The target is bacterial bS20, a protein of the small ribosomal subunit. The site in question is an almost entirely helical surface, where alanines and other nonpolar side chains lie among lysines and arginines. The binder is a nanobody, numbered sequentially along its chain and not by an antibody scheme.

Target sequence: MANIKSAKKRAKQSEVRRQRNVSARSMLRTAIKKVVKAIEAKDKASAEAAYKIAEPIMDRYGSRGLIHKNKANRHKSRLTNHIKALA

Starting binder sequence: QVQLQESGGGLVQPGGSLRLSCAASGDISSVYYYGWYRQAPGHQRELVAVKFRDGSEMYTESVKGRFTISRDNARKMVYLQMNSLKPEDTAVYYCNAYKIIRSRGYTRTYDYWGQGTQVTVSS

This is the structural model for those sequences.
């Protein structure tokens, strides 16, 4: 009786956490996409503005372990290098 | 210059709704995005929602599906509709505008903030 009730509670809590993680990764992808679109448009100022939104998201999710820290750092380096290359 | 003034905060029960308003004055023609941020005591300020000039929107994961950012450029208003409020939504909410001005020979950016409006969600 108690084990079944505890297992249901854990499964529900795991599903809530999973949904939040999916939403968080989706927000990160959208933020990065805004930066990439501005880079493709050769619009340095818009790319910098979009990066201002994206950077704290990448930093937070890297420290929360939602993405590997090395992947977060590679994203940041790639995006900032592309932005610097714009006129 | 842009000046931002928030209103609509208050005390509300869990499950309730509030609509925050942000009145912008000045030249908003070059605003690239509007945002809502929030800060609870002892916590870092966090992004809640952003509305870009192209109409796209972003929401932090804890408010997605419950909050809606919108704007009315004719009235120079930005809104945050907050539904299904929870005690963890309690914070001071700040309106933000990020402006990009492009002139021949230079580009300038400006980051404007309002003074904040308190939202308290408690039983």
């Amino acid at each position: 009786m108690a084990n079944i009730k505890s297992a249901k509670k854990r499964a529900k809590q795991s599903e809530v956490r999973r949904q939040r993680n999916v939403s968080a990764r989706s927000m990160l992808r959208t933020a990065i996409k805004k930066v990439v679109k501005a880079i493709e448009a050769k619009d340095k100022a818009s790319a910098e503005a979009a990066y201002k939104i994206a950077e704290p998201i990448m930093d937070r999710y890297g420290s929360r372990g939602l993405i590997h820290k090395n992947k977060a750092n590679r994203h940041k380096s790639r995006l900032t290098n592309h932005i610097k290359a714009l006129a | 210059q842009v000046q931002l003034q928030e209103s609509g905060g208050g005390l509300v029960q869990p499950g309730g709704s509030l609509r925050l308003s942000c009145a912008a004055s000045g030249d908003i023609s070059s605003v690239y995005y509007y945002g809502w941020y929030r800060q609870a005591p002892g916590h870092q300020r966090e992004l809640v929602a952003v509305k870009f000039r192209d109409g796209s929107e972003m929401y932090t994961e804890s408010v997605k599906g419950r909050f809606t950012i919108s704007r009315d450029n004719a009235r120079k208003m930005v809104y945050l509709q907050m539904n299904s409020l929870k005690p963890e939504d309690t914070a001071v909410y700040y309106c933000n505008a990020y402006k990009i001005i492009r002139s021949r020979g230079y580009t300038r950016t400006y980051d404007y903030w309002g003074q904040g409006t308190q939202v308290t969600v408690s039983s």

All structures and binding outcomes here are computed, not measured.

In the starting model, the binder's CDR1 sets Tyr32 against target Ser46 and Ala49, and Tyr33 against Ala49 and Ile53. CDR2 surrounds target Lys34 with Phe52, Asp54 and Ser56, while its Met58 covers target Thr30, Ala31 and Ile53. In CDR3, Tyr98 rests on target Ala49 and Lys52, Ile100 meets Ala45, and Arg102 and Asp111 form salt bridges with Asp43 and Lys52, respectively. Framework residues Glu46 and Glu61 pair with target Arg60 and Arg64. This design is the initial running best.

The Y33N+F52L variant is predicted to lose a great deal of affinity. The edits remove the aromatic rings that lie against target Ala49, Ile53 and Lys34, and the model can no longer place the binder reliably. Lost packing is a plausible cause, though either edit could be responsible.

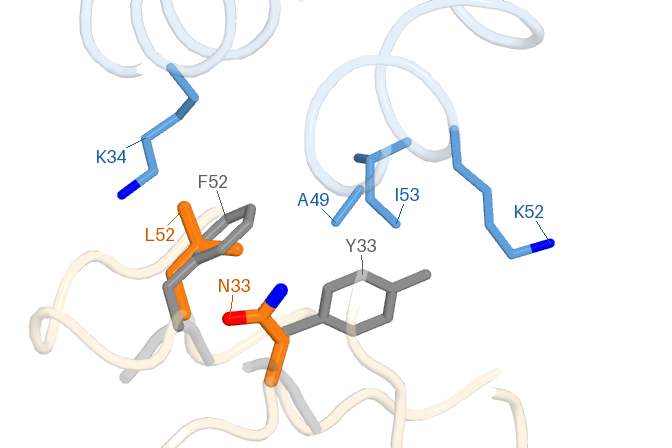
Y33N+F52L laid onto the earlier pose near target Lys34, Ala49, Lys52 and Ile53, with old side chains gray, new ones orange and target residues blue. Dashes in these pictures mark polar contacts in a single prediction; only those that persist from model to model count as bonds in the text.

For Y33H+V50L, the model expects binding to fall sharply. Histidine offers target Ala49 and Ile53 a smaller, more polar ring, while leucine enlarges a CDR2 side chain that only grazes Ile53. Again there is no trustworthy pose, and the shared loss of binder Tyr33 makes that position a suspect.

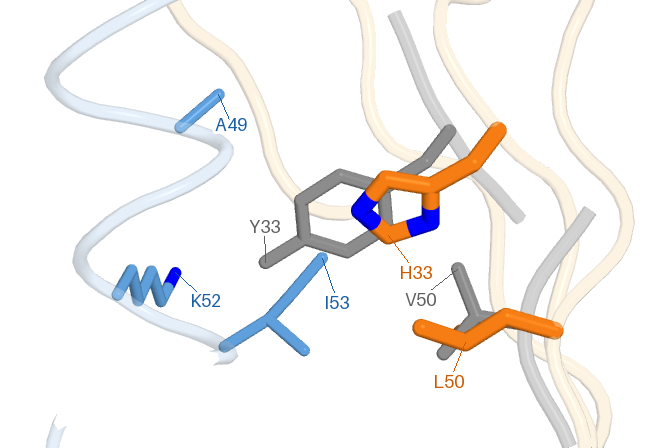
Y33H+V50L beside target Ala49, Lys52 and Ile53.

The R102W variant is predicted to bind less tightly than the running best. Tryptophan leans on target Lys44 and Ala45, but gives up the arginine's salt bridge to Asp43 and hydrogen bond to Ser46. Even with extra packing from binder Tyr32, Tyr33 and Ile100, the new contacts apparently fail to repay the polar ones.

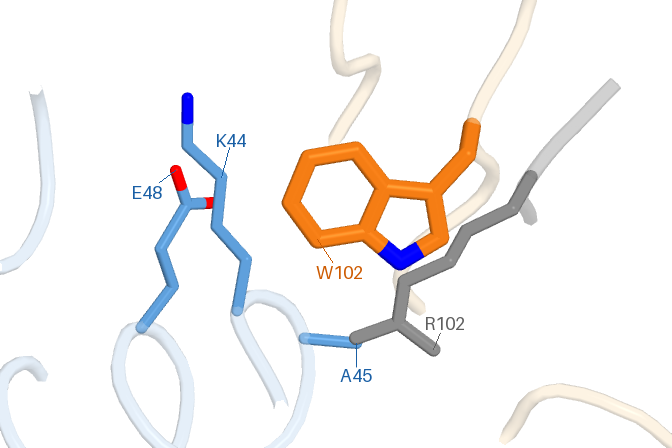
R102W near target Lys44, Ala45 and Glu48, with the old binder laid onto the new pose.

With I100W+R102E, predicted binding holds. Glu102 has no lasting contact with the target, but Trp100 keeps the contact with Ala45 and also touches and hydrogen bonds to target Glu48. That gain may offset the lost arginine, although the pair cannot be separated. An even result leaves the running best unchanged.

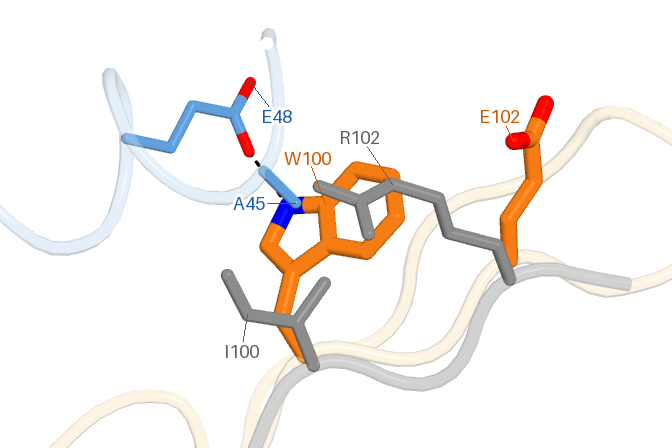
I100W+R102E near target Ala45 and Glu48, with the old binder laid onto the new pose.

Once D54E+D111S is introduced, the nanobody is expected to bind more weakly. Glu54 preserves the salt bridge to target Lys34, while Ser111 loses the one to Lys52. It is tempting to blame the missing bridge, but a longer acid at position 54 could also fit less comfortably.

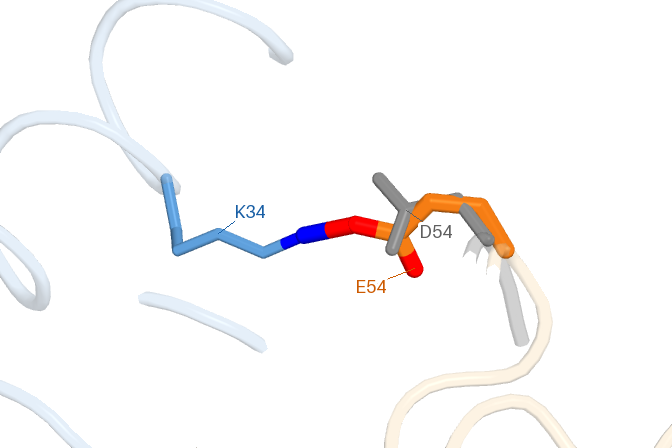
D54E beside target Lys34.

Predicted binding after D54G+Y98G deteriorates. The glycines remove the salt bridge to target Lys34 and the ring covering Ala49 and Lys52. The binder shifts, picking up some packing elsewhere, and its Arg102 lets go of target Asp43 and Ser46. Glycine also loosens a backbone, so several effects may be mixed here.

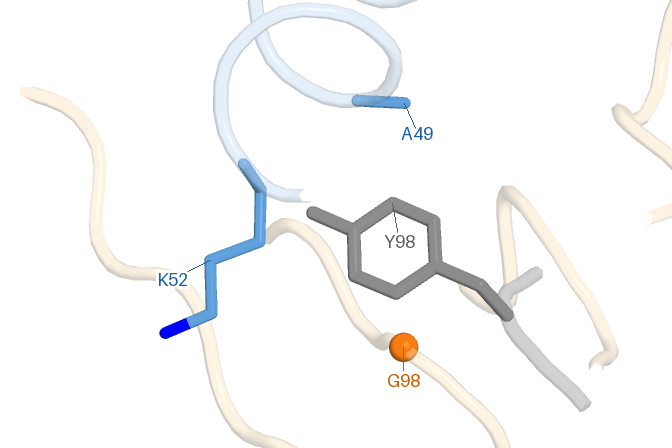
Y98G beside target Ala49 and Lys52.

The F52Y variant keeps its predicted affinity. Tyrosine lies against target Lys34 just as phenylalanine does, and the added hydroxyl finds no new partner. The ring seems to be the useful part, as it can cover the nonpolar stem of a lysine.

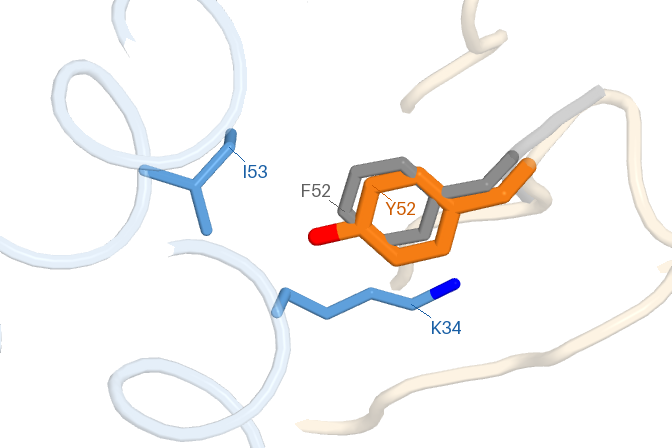
F52Y near target Lys34 and Ile53.

For Y33E+I100L, the model expects a steep drop in binding and finds no dependable pose. Leucine is a mild change at the contact with target Ala45. Glutamate puts a charge where a ring covered Ala49 and Ile53, which makes it the likelier cause.

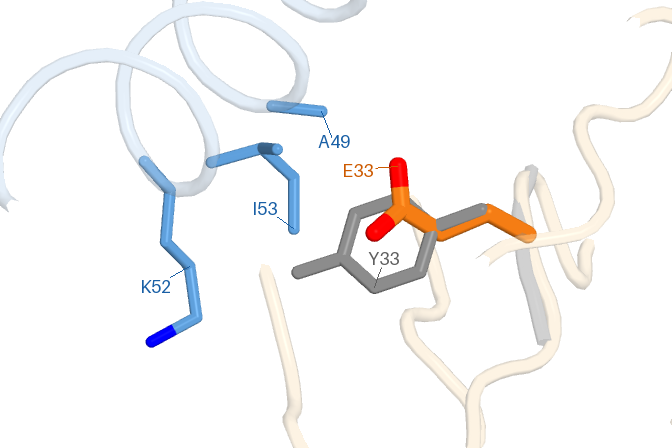
Y33E laid onto the earlier pose near target Ala49, Lys52 and Ile53.

The F52W variant is predicted to bind more tightly, and it becomes the running best. Tryptophan keeps the contact with target Lys34 and extends to Ile53, probably because its double ring spans a gap that phenylalanine and tyrosine leave open. Binder Met58 trades target Ile53 for Ile57, and framework Leu47 and Thr60 settle against target Met27. The variants that follow carry Trp52.

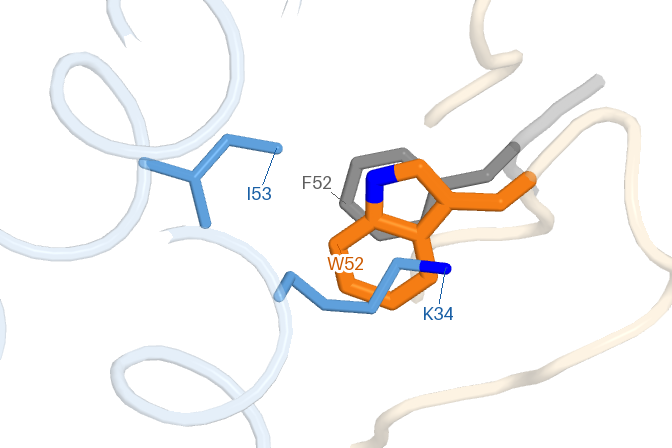
F52W beside target Lys34 and Ile53.

With R104G, binding is expected to hold. Neither arginine nor glycine at this CDR3 position engages the target consistently. Binder Leu47 loses touch with target Met27, at no evident cost.

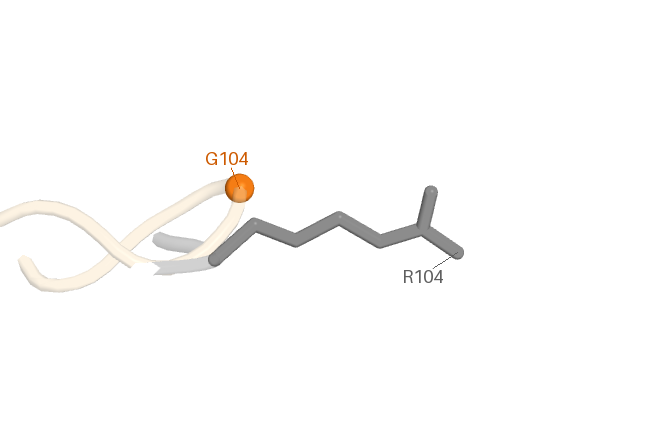
R104G, with no target residue close enough to draw.

Once D111L is introduced, the binder is predicted to be neither tighter nor weaker. The salt bridge to target Lys52 disappears, and leucine supplies nothing in its place. Exposed ion pairs often contribute little because water competes for both charges. This also weakens the case for blaming that bridge in D54E+D111S.

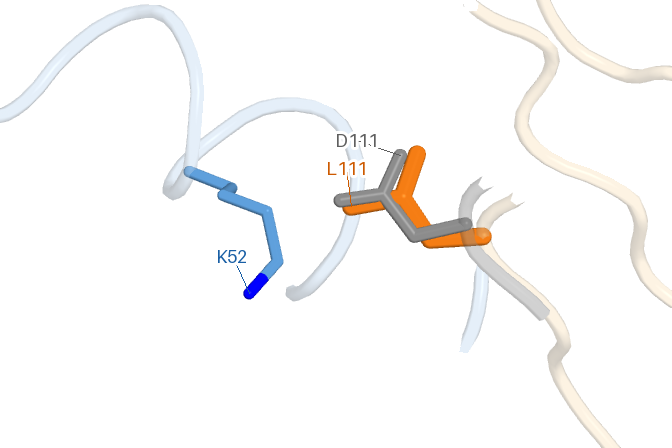
D111L beside target Lys52.

Predicted binding after Y59W remains comparable. Either ring at this CDR2 position merely brushes target Met27, so the extra bulk has little to work with. Elsewhere, binder Tyr33 gains a hydrogen bond to the backbone of target Ala49, while Glu61 loses its packing against Ser23 and Ala24.

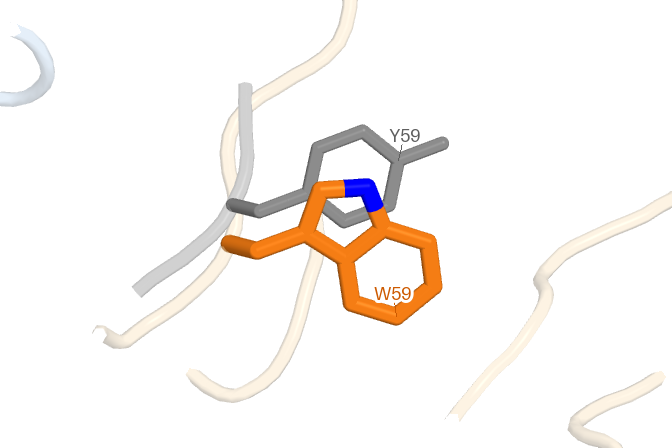
Y59W, with no target residue near enough to show.

The Y98W variant loses affinity in the prediction. Tryptophan touches the same target residues as tyrosine, Ala49 and Lys52, and binder Asp111 loses its bridge to Lys52. Since D111L sheds that bridge harmlessly, a poorer fit of the larger ring is the more plausible explanation.

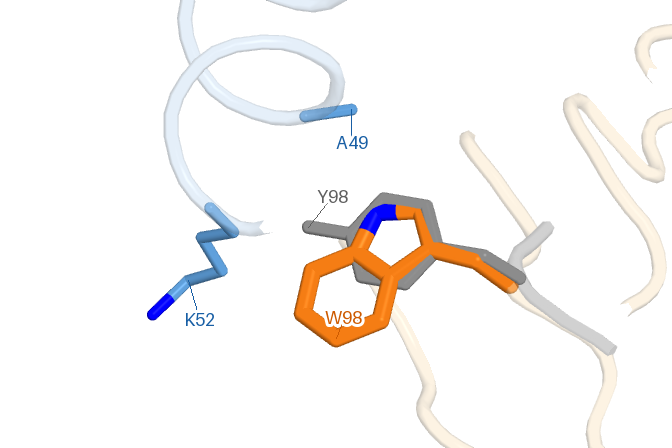
Y98W beside target Ala49 and Lys52.

For I100T, the model expects binding to fall. The smaller, polar threonine hardly reaches target Ala45, and binder Arg102 loses its salt bridge to Asp43. Isoleucine may both cover the alanine and steady this part of CDR3.

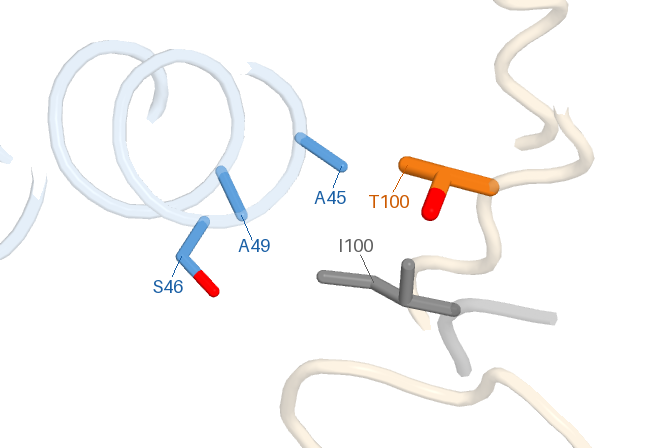
I100T near target Ala45, Ser46 and Ala49.

The Y33E variant is predicted to bind far less tightly than the running best, with no reliable placement on the target. This isolates an edit previously paired with I100L and shows that it can do the damage alone, even with Trp52 present. A carboxylate is probably costly to bury against target Ala49 and Ile53, and it cannot replace the ring's packing.

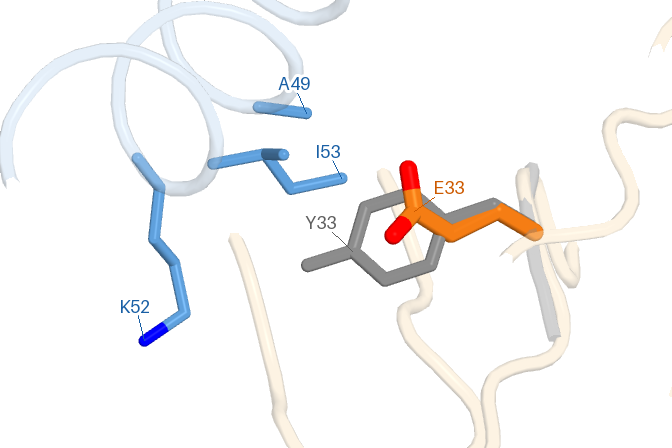
Y33E laid onto the earlier pose beside target Ala49, Lys52 and Ile53.

With E57Y+D111W, predicted binding worsens. Binder position 57 loses its faint contact with target Thr30, and Trp111 lies against Lys52 in place of the salt bridge. As that bridge looks dispensable, the contacts do not explain the decline, and neither edit can be singled out.

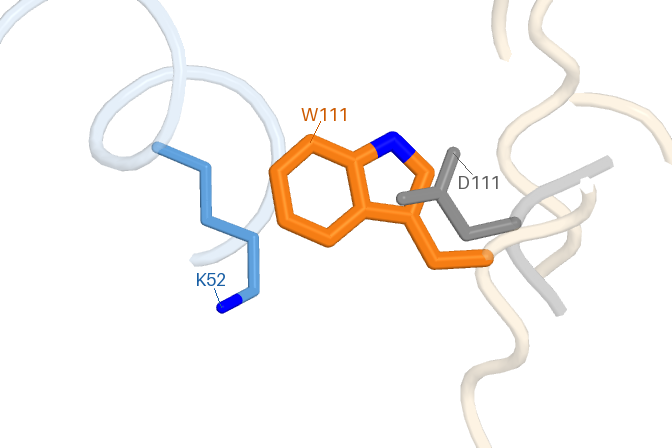
D111W beside target Lys52.

Once Y98M+I100H is introduced, the modelled binder becomes weaker. Methionine still meets target Ala49 and Lys52, and histidine touches Ser46 as well as Ala45, though binder Leu47 and Glu61 lose some packing. A flexible chain may replace the flat ring poorly, or histidine may be too polar for the alanine.

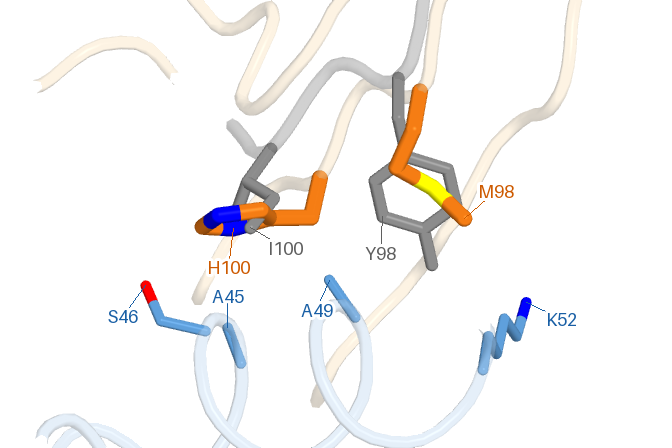
Y98M+I100H near target Ala45, Ser46, Ala49 and Lys52.

Predicted binding after Y59N+I100V stays about level. Asn59 skims target Met27 as tyrosine does, and Val100 keeps the contact with Ala45. Some packing against target Met27 and Ile57 is lost, and binder Arg102 approaches the like charge of target Lys44, without a net effect. Valine is about the size of threonine, which suggests that polarity is the trouble with I100T.

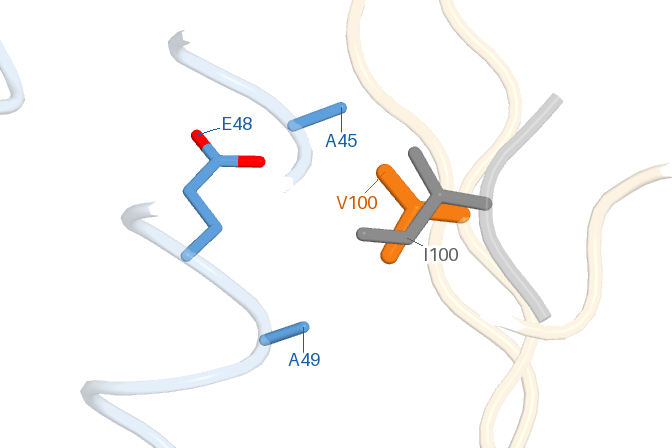
I100V near target Ala45, Glu48 and Ala49, with the old binder laid onto the new pose.

The R53S+S56T variant gains predicted affinity and becomes the running best. Thr56 keeps the hydrogen bond to target Lys34 and adds packing against it, presumably through its methyl group. Position 53 has no stable contact before or after, but removing an arginine may help near so basic a target, so the credit cannot be assigned. Binder Trp52 now also reaches target Ala50, and Tyr33 hydrogen bonds to the Ala49 backbone, while Leu47, Val50 and Met58 each give up some packing.

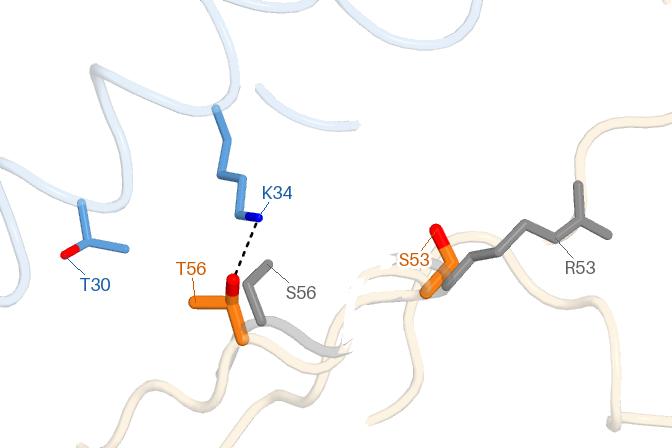
R53S+S56T near target Thr30 and Lys34.

The best design overall is F52W+R53S+S56T, which has a confidently modelled interface and is predicted to bind far better than the start.

Final binder sequence: QVQLQESGGGLVQPGGSLRLSCAASGDISSVYYYGWYRQAPGHQRELVAVKWSDGTEMYTESVKGRFTISRDNARKMVYLQMNSLKPEDTAVYYCNAYKIIRSRGYTRTYDYWGQGTQVTVSS

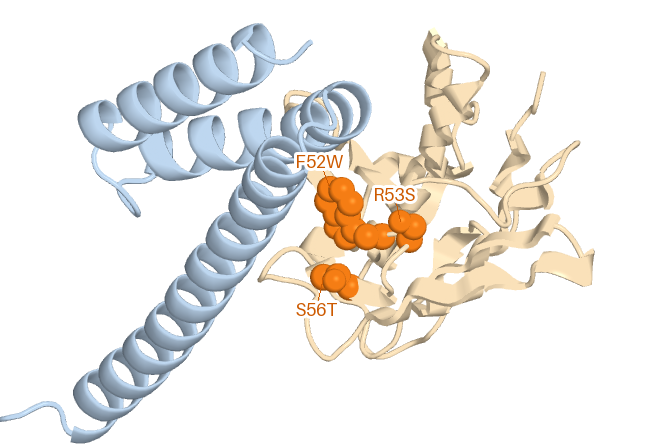
The final complex, with the target pale blue, the binder pale orange and the side chains that differ from the start as orange spheres.

The predictions favor aromatic cover over the target's Ala49, Ala50 and Ile53 and the neighboring lysines. On the binder, that means tyrosine at 33, where every variant with a replacement fares far worse, tryptophan at 52 and tyrosine at 98. Around target Lys34, they favor the ring joined by Asp54 and Thr56, so that both the lysine's stem and its charge have partners, with Ser53 alongside.

At the binder's CDR3 end, the predictions favor a largely nonpolar side chain at 100 against target Ala45, and Arg102 facing Asp43 and Ser46, although I100W+R102E is an even trade. Binder Tyr32, Met58, Thr60, Glu61 and Glu88 also contact the target in the final model, the glutamates pairing with its Arg64 and Arg20, but none of them is varied. Binder positions 59 and 104 look tolerant, and the salt bridge from 111 looks optional. The things to avoid are charged or smaller polar residues at 33, a bulkier ring at 98, a small polar residue at 100, and swapping Arg102 for tryptophan alone.